The target is a carrier domain-containing protein from Pseudomonas: MEDKVLRLIEEAMEADEGSLSRGQNLDWDSIAVLTFMSLADEHLGKTLAANRLNGCKTVDDVITLVTEQ

The starting antibody Fv, numbered sequentially along each chain: VH: QVQLQQPGSELVRPGASVKLSCKASGYTSTGYFMHWVKQRPGQGLEWIGNIFPGDGDTNYNEKFKRKATLTVDTSSNTAYMELSSLTSEDSAVYFCTVGKDGYWGQGTSVTVSS VL: DVVMTQTPLSLPVSLGDQASISCRSSQSLLGRAGGNFLHWYLQKPGQSPKLLIYKASKLASGVPDRFSGSGSGTDFTLKISRVEAEDLGVYFCSQAWIGSSTFGGGTKLEIK

Predicted starting complex, target first:
Amino acid sequence: MEDKVLRLIEEAMEADEGSLSRGQNLDWDSIAVLTFMSLADEHLGKTLAANRLNGCKTVDDVITLVTEQ
Amino acid sequence: QVQLQQPGSELVRPGASVKLSCKASGYTSTGYFMHWVKQRPGQGLEWIGNIFPGDGDTNYNEKFKRKATLTVDTSSNTAYMELSSLTSEDSAVYFCTVGKDGYWGQGTSVTVSS
Amino acid sequence: DVVMTQTPLSLPVSLGDQASISCRSSQSLLGRAGGNFLHWYLQKPGQSPKLLIYKASKLASGVPDRFSGSGSGTDFTLKISRVEAEDLGVYFCSQAWIGSSTFGGGTKLEIK
């Protein structure tokens, strides 16, 4: 689960595969957030709210949000 | 060091199925998508699909959805592709590849012959 | 569906020549972060493809600097400043996304 969330964040941010780490600050825009919401629905079966994702400061925050569901 | 080990060749009859293996080592295989690619003699490369070994999630090229089935055995770090209802058009080299650092297996040559 | 078109199909050279290979995509490969999702591979006879250049211009590990990549959007070029015998083979461009990938038809670099 956690590694898969990393791969999906990388895709949404257009970062190199494997380039992000869990403690890394997450500097992403609204298009990347919406893209990640779509990827999470498709590949994780998770429906995430944009306002919750906009509140995430690090990659770990996103992982925590996904795994709380 | 990343390695993707594939058997060298398979000879199969038309109408049968074959299951190709790709054994991963040298990295955390459950953490990265693994892709499969077809190459017919003298032709280009075709993407078949991928699988995420950590949870078995798959994405397929529409052209191959009825031909290929991707699976994984995480206990052996081995991915599999099963090709069904084989015809001469399935005679090709099949590669597995991982996007991390661009590693490819050596390919399995499948020959469909009566 | 993204269509990748390579030219030329065959590129005969003498050792030491400069070589240039073109790849054109039917859709822009330029991402919002300014990177291009275009990659180049070399396949030598009897071998698997090996990554040469990723994201249009970044050299893969261990690739000599006589290789370079350029271009953006839909038009991309791979250049070899001085061809060596080890550079002979078939060059493929590709685009790749997590749920889909497409390859060009290949360009064979061969001795005149």

Nothing was measured in a lab, so every structure and outcome below is a computed prediction.

## Variant 1

Heavy F33R with light G31H was predicted to bind far more weakly than the starting design. Heavy Phe33 had only grazed target Arg7 and Glu17, and light Gly31 had just reached target Glu14. The variant could not be placed reliably, so any explanation is an inference: an arginine near target Arg7 may be repelled, or histidine may not fit where glycine sat.

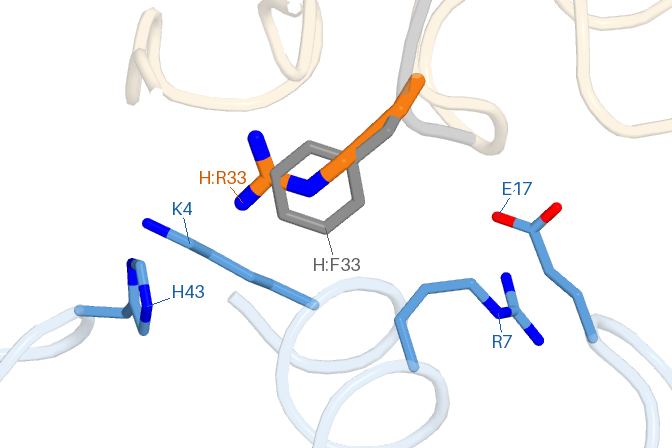
Heavy F33R laid onto the earlier pose, with the old side chain gray, the new one orange, and target Lys4, Arg7, Glu17 and His43 blue. Each close-up shows one of several predicted models, with close polar atoms joined by dashes; the discussion ignores those that don't recur across predictions.

## Variant 2

With heavy F33W and light R32H, the modelled binder gripped the target far better. Heavy Trp33 gained a backbone hydrogen bond to target Glu17. Light His32 kept the arginine's backbone bond to target Glu14 and its packing on Ile31. It also added hydrogen bonds to the target's Ala12 backbone and Glu14, and lay against target Glu14 and Ala32.

A compact ring that can both pack and hydrogen bond plausibly suits this partly polar, partly greasy patch, though either replacement could have supplied the gain. Both were carried forward in the new running best.

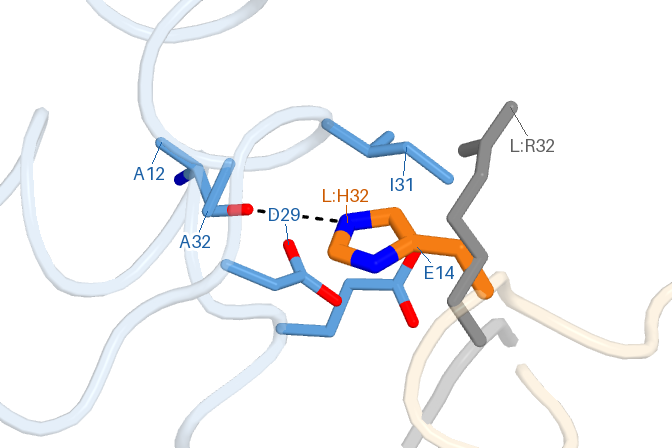
Light R32H beside target Ala12, Glu14, Ile31 and Ala32.

## Variant 3

With heavy F52Y/G99M and light H32R, the predicted association deteriorated sharply. Heavy Phe52 had rested on target Asp3, Lys4 and Arg7, whereas tyrosine held only Lys4, adding a hydrogen bond to its backbone. Heavy Met99 lost the glycine's faint contact with target Glu17.

Light Arg32 formed a salt bridge with target Glu14 but stopped packing on it and on target Ala32. The binder also shifted, and light Ala33 let go of target Glu14.

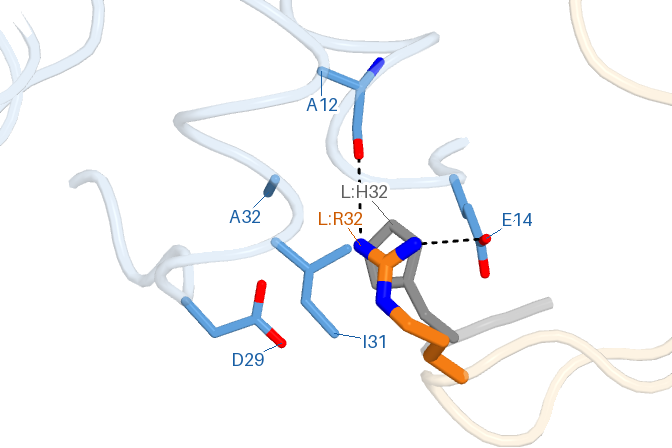
Light H32R with target Ala12, Glu14, Ile31 and Ala32.

## Variant 4

The variant with heavy K100A and light H32Y was expected to show much weaker binding than the running best. Heavy Lys100 had made a backbone hydrogen bond to target Glu17, while light His32 had spanned target Ala12, Glu14, Ile31 and Ala32. No dependable pose emerged. Tyrosine may be too long for the histidine's niche, and removing a lysine may reduce attraction to this acidic target.

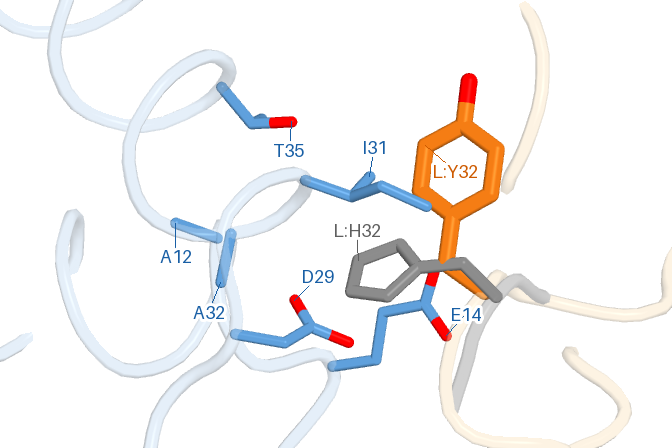
Light H32Y laid onto the earlier pose, near target Ala12, Glu14, Ile31 and Ala32.

## Variant 5

With heavy G31F and light G31L, the computed grip was far worse. Heavy Gly31 had bonded through its backbone to target Arg7, and light Gly31 had sat at the edge of target Glu14. The new contacts were too uncertain to read. Glycine allows tight turns and close approaches, so a bulky side chain could have distorted either CDR1 loop.

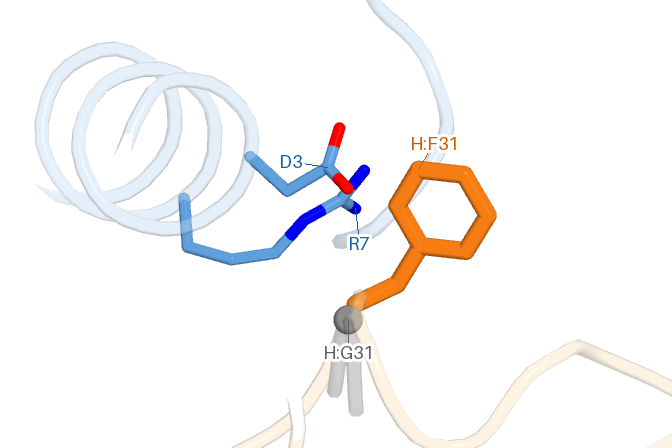
Heavy G31F next to target Asp3 and Arg7.

## Variant 6

With heavy F52Y and light H32R, the modelled association deteriorated. Heavy Tyr52 bonded to the backbone of target Lys4 and packed on Lys4 and Arg7, but no longer on Asp3. Light Arg32 gained a salt bridge to target Glu14 and lost target Ala32, while light Ala33 stopped packing on that glutamate.

Variant 3 differed only by heavy G99M and fared worse still, which suggests that methionine was poorly accommodated at the base of CDR-H3.

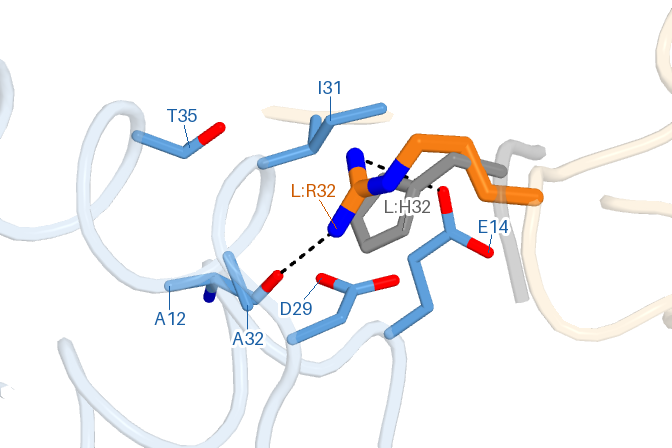
Light H32R among target Ala12, Glu14, Ile31, Ala32 and Thr35.

## Variant 7

Heavy Y32M/D55N/G99D was predicted to bind far more weakly than the running best. Heavy Tyr32 had lain against target Arg7 and Glu17, and heavy Asp55 had paired with target Lys4. The replacements removed that ring and that charge, and put an acid where heavy Gly99 had brushed target Glu17. Any of these could have hurt, and there was no trustworthy structure to tell them apart.

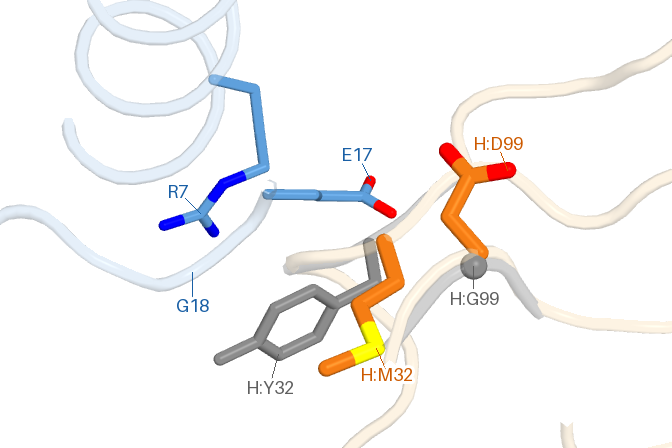
Heavy Y32M/G99D laid onto the earlier pose, with target Arg7, Glu17 and Gly18.

## Variant 8

With light H32Y/F37N, the binder was computed to grip much worse. Light His32 and Phe37 had both packed on target Glu14, and neither new residue kept a stable contact with the target. The binder moved, breaking the backbone bonds from heavy Trp33 to target Glu17 and from light Ala33 to target Glu14. Light Tyr32 also appeared in variant 4, making it a suspect, though both times it had company.

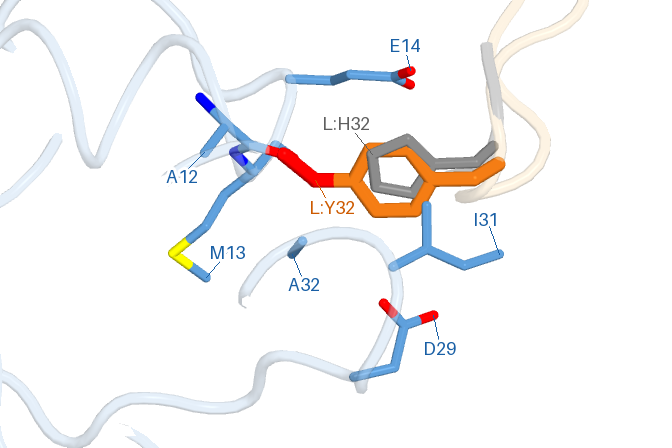
Light H32Y near target Ala12, Met13, Glu14, Ile31 and Ala32.

## Variant 9

With heavy Y32H and light I98A, the predicted association weakened. Heavy His32 only skimmed target Arg7 and Glu17, where tyrosine had packed. Light Ala98 likewise hardly reached target Glu11, which isoleucine had covered. Both side chains became smaller, so lost packing is the likely explanation.

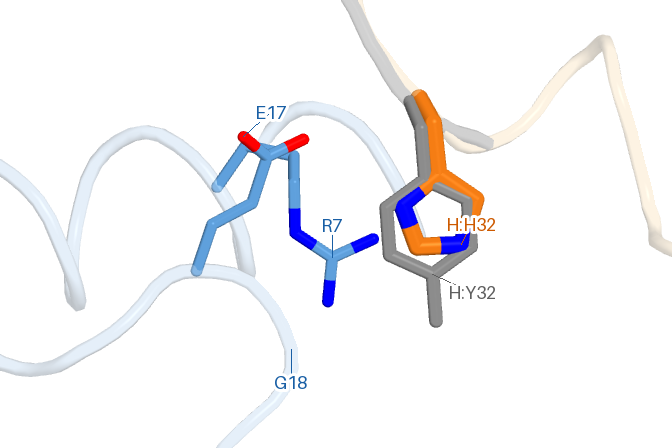
Heavy Y32H beside target Arg7, Glu17 and Gly18.

## Variant 10

Heavy G102K with light H32R was expected to bind on par with the running best, and was not kept. Heavy position 102 made no lasting target contact as either residue. Light Arg32 again traded packing on target Ala32 for a salt bridge to Glu14, and heavy Trp33 picked up packing on target Arg7.

Arginine therefore seemed tolerable at light 32. That hints, without isolating either, that heavy Trp33 mattered more in variant 2 and heavy Tyr52 in variant 6.

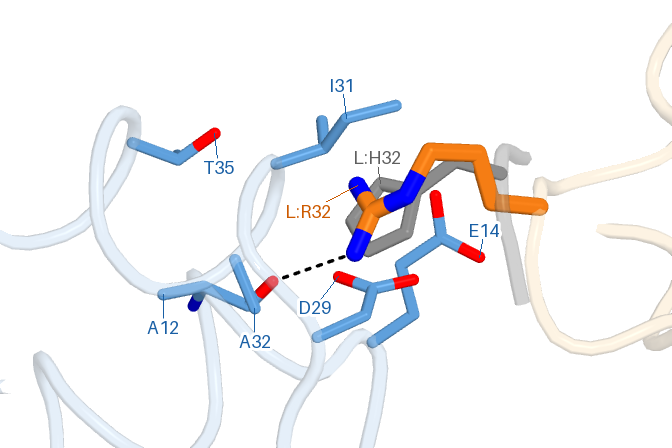
Light H32R alongside target Ala12, Glu14, Ile31 and Ala32.

## Variant 11

With heavy D55E and light Y54R, the modelled grip was far worse. Heavy Glu55 kept the salt bridge to target Lys4 and reached target Met1. Light Arg54, in the framework, formed a salt bridge with target Asp16, which tyrosine had scarcely touched.

Other contacts appeared with target Lys4, Glu14 and Gly18, while heavy Asp57 lost its hydrogen bond to target His43. These changes were mostly gains and do not explain so large a drop.

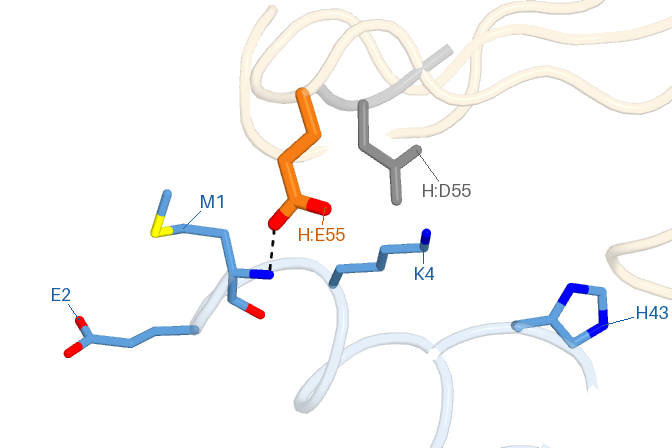
Heavy D55E with target Met1, Glu2, Lys4 and His43.

## Variant 12

With heavy F52S and light A33G, the computed association fell off steeply. Heavy Phe52 had covered target Asp3, Lys4 and Arg7, and light Ala33 had packed on target Glu14 and bonded to it through the backbone. No reliable complex resulted. Stripping away the ring and the methyl group probably removed support at both ends of the interface.

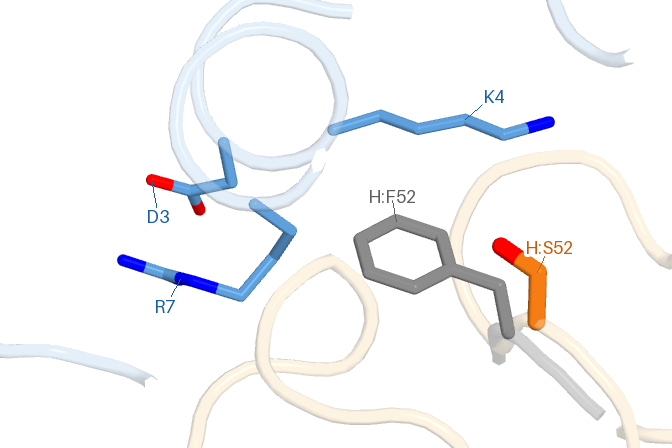
Heavy F52S laid onto the earlier pose, by target Asp3, Lys4 and Arg7.

## Variant 13

Heavy F52D with light G31K was predicted to bind much more weakly than the running best. Its placement was uncertain, but aspartate would forfeit the phenylalanine's packing and could repel target Asp3. Lysine, like histidine and leucine earlier, also took away the flexible light Gly31 beside target Glu14.

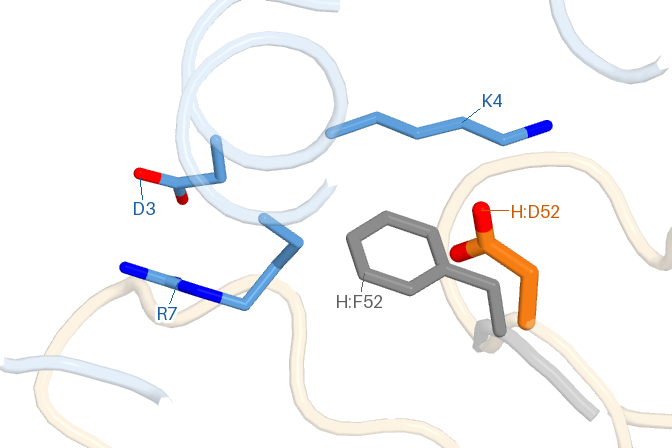
Heavy F52D laid onto the earlier pose, by target Asp3, Lys4 and Arg7.

## Variant 14

With heavy K100R and light H32R/G99Y, the modelled binder gripped about the same, so the running best stood. Heavy Arg100 lost the lysine's backbone bond to target Glu17. Light Arg32 exchanged target Ala32 for the Glu14 salt bridge, and light Ala33 lost its packing. Meanwhile, light Tyr99 settled against target Glu11, which glycine had only brushed, and heavy Trp33 reached target Lys4. Gains and losses may have cancelled.

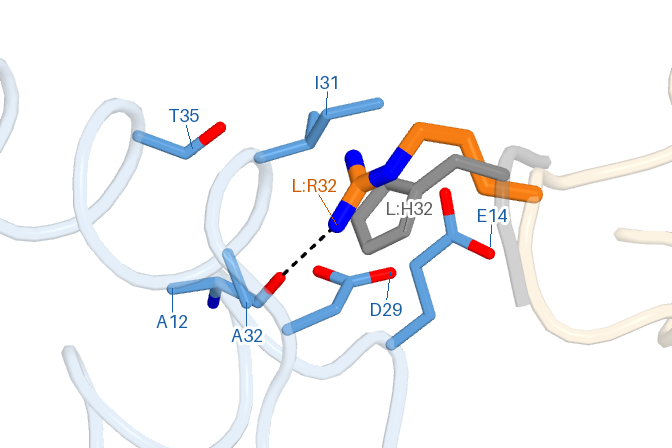
Light H32R close to target Ala12, Glu14, Ile31 and Ala32.

## Variant 15

With light F37L/W97T, the predicted association improved. Light Leu37 packed on target Glu14 as phenylalanine had. Light Thr97 made glancing contact with target Glu11, whereas tryptophan had held nothing consistently. Such small contact changes explain little, although less bulk may have let the loops sit more comfortably. Both replacements joined the running best.

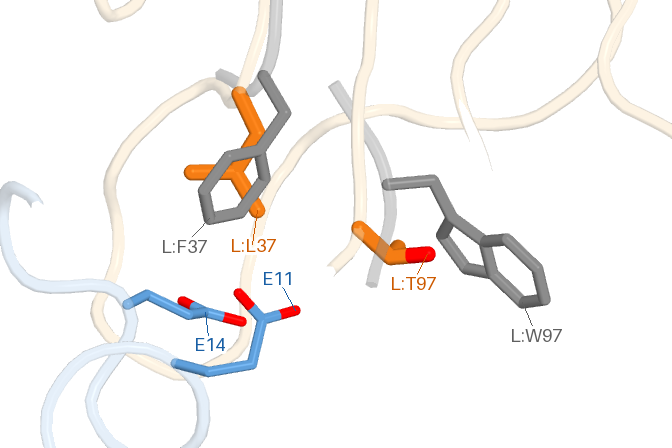
Light F37L/W97T with target Glu11 and Glu14.

## Variant 16

Light A33T/G35K/I98L was expected to show stronger binding than the running best. Light Thr33 kept the alanine's contacts with target Glu14 and added a hydrogen bond to it. Light Lys35 packed on the same glutamate and bonded to its backbone, where glycine had made no regular contact. Light Leu98 preserved the isoleucine's backbone bond and packing with target Glu11.

Fuller enclosure of target Glu14 is the likeliest reason, though the replacements were not separated. All three were kept.

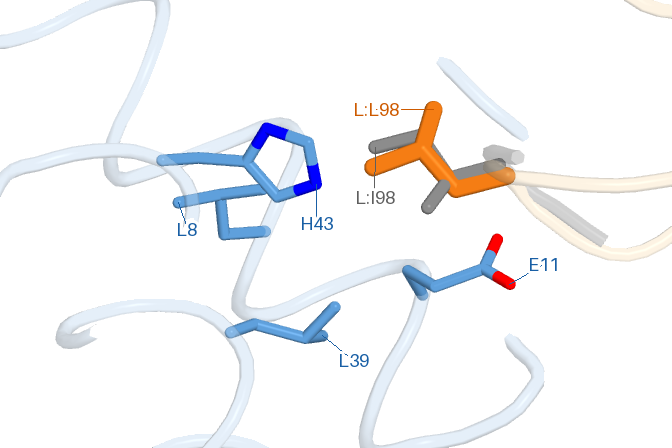
Light I98L beside target Leu8, Glu11, Leu39 and His43.

## The resulting design

Variant 16 was the overall best, predicted to bind far better than the start. It carried heavy F33W and light R32H/A33T/G35K/F37L/W97T/I98L: VH: QVQLQQPGSELVRPGASVKLSCKASGYTSTGYWMHWVKQRPGQGLEWIGNIFPGDGDTNYNEKFKRKATLTVDTSSNTAYMELSSLTSEDSAVYFCTVGKDGYWGQGTSVTVSS VL: DVVMTQTPLSLPVSLGDQASISCRSSQSLLGHTGKNLLHWYLQKPGQSPKLLIYKASKLASGVPDRFSGSGSGTDFTLKISRVEAEDLGVYFCSQATLGSSTFGGGTKLEIK

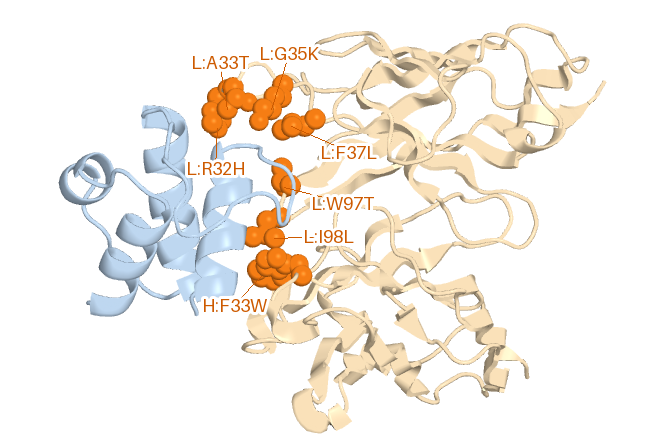
The final complex, with the target pale blue, the binder pale orange and side chains that differ from the start as orange spheres.

## What this target wants

On the heavy side, the predictions favored aromatic rings against the target's charged side chains: Tyr32 and Trp33 at target Arg7 and Glu17, and Phe52 at target Asp3 and Lys4. The short acids heavy Asp55 and Asp57 paired with target Lys4, the latter also bonding to target His43.

On the light side, they favored surrounding target Glu14 with hydrogen bond donors (His32, Thr33, Lys35 and Lys55) and a hydrophobic Leu37. Light His32 also covered target Ile31 and Ala32, light Lys55 paired with target Asp16, and a large aliphatic residue at light 98 suited target Glu11.

The predictions disfavored variants that replaced Gly31 in either chain or heavy Gly99, altered heavy Tyr32, Phe52 or Asp55, or put tyrosine at light 32. Those warnings came from combined replacements, so individual blame is mostly uncertain. An extra salt bridge was no guarantee of better predicted binding.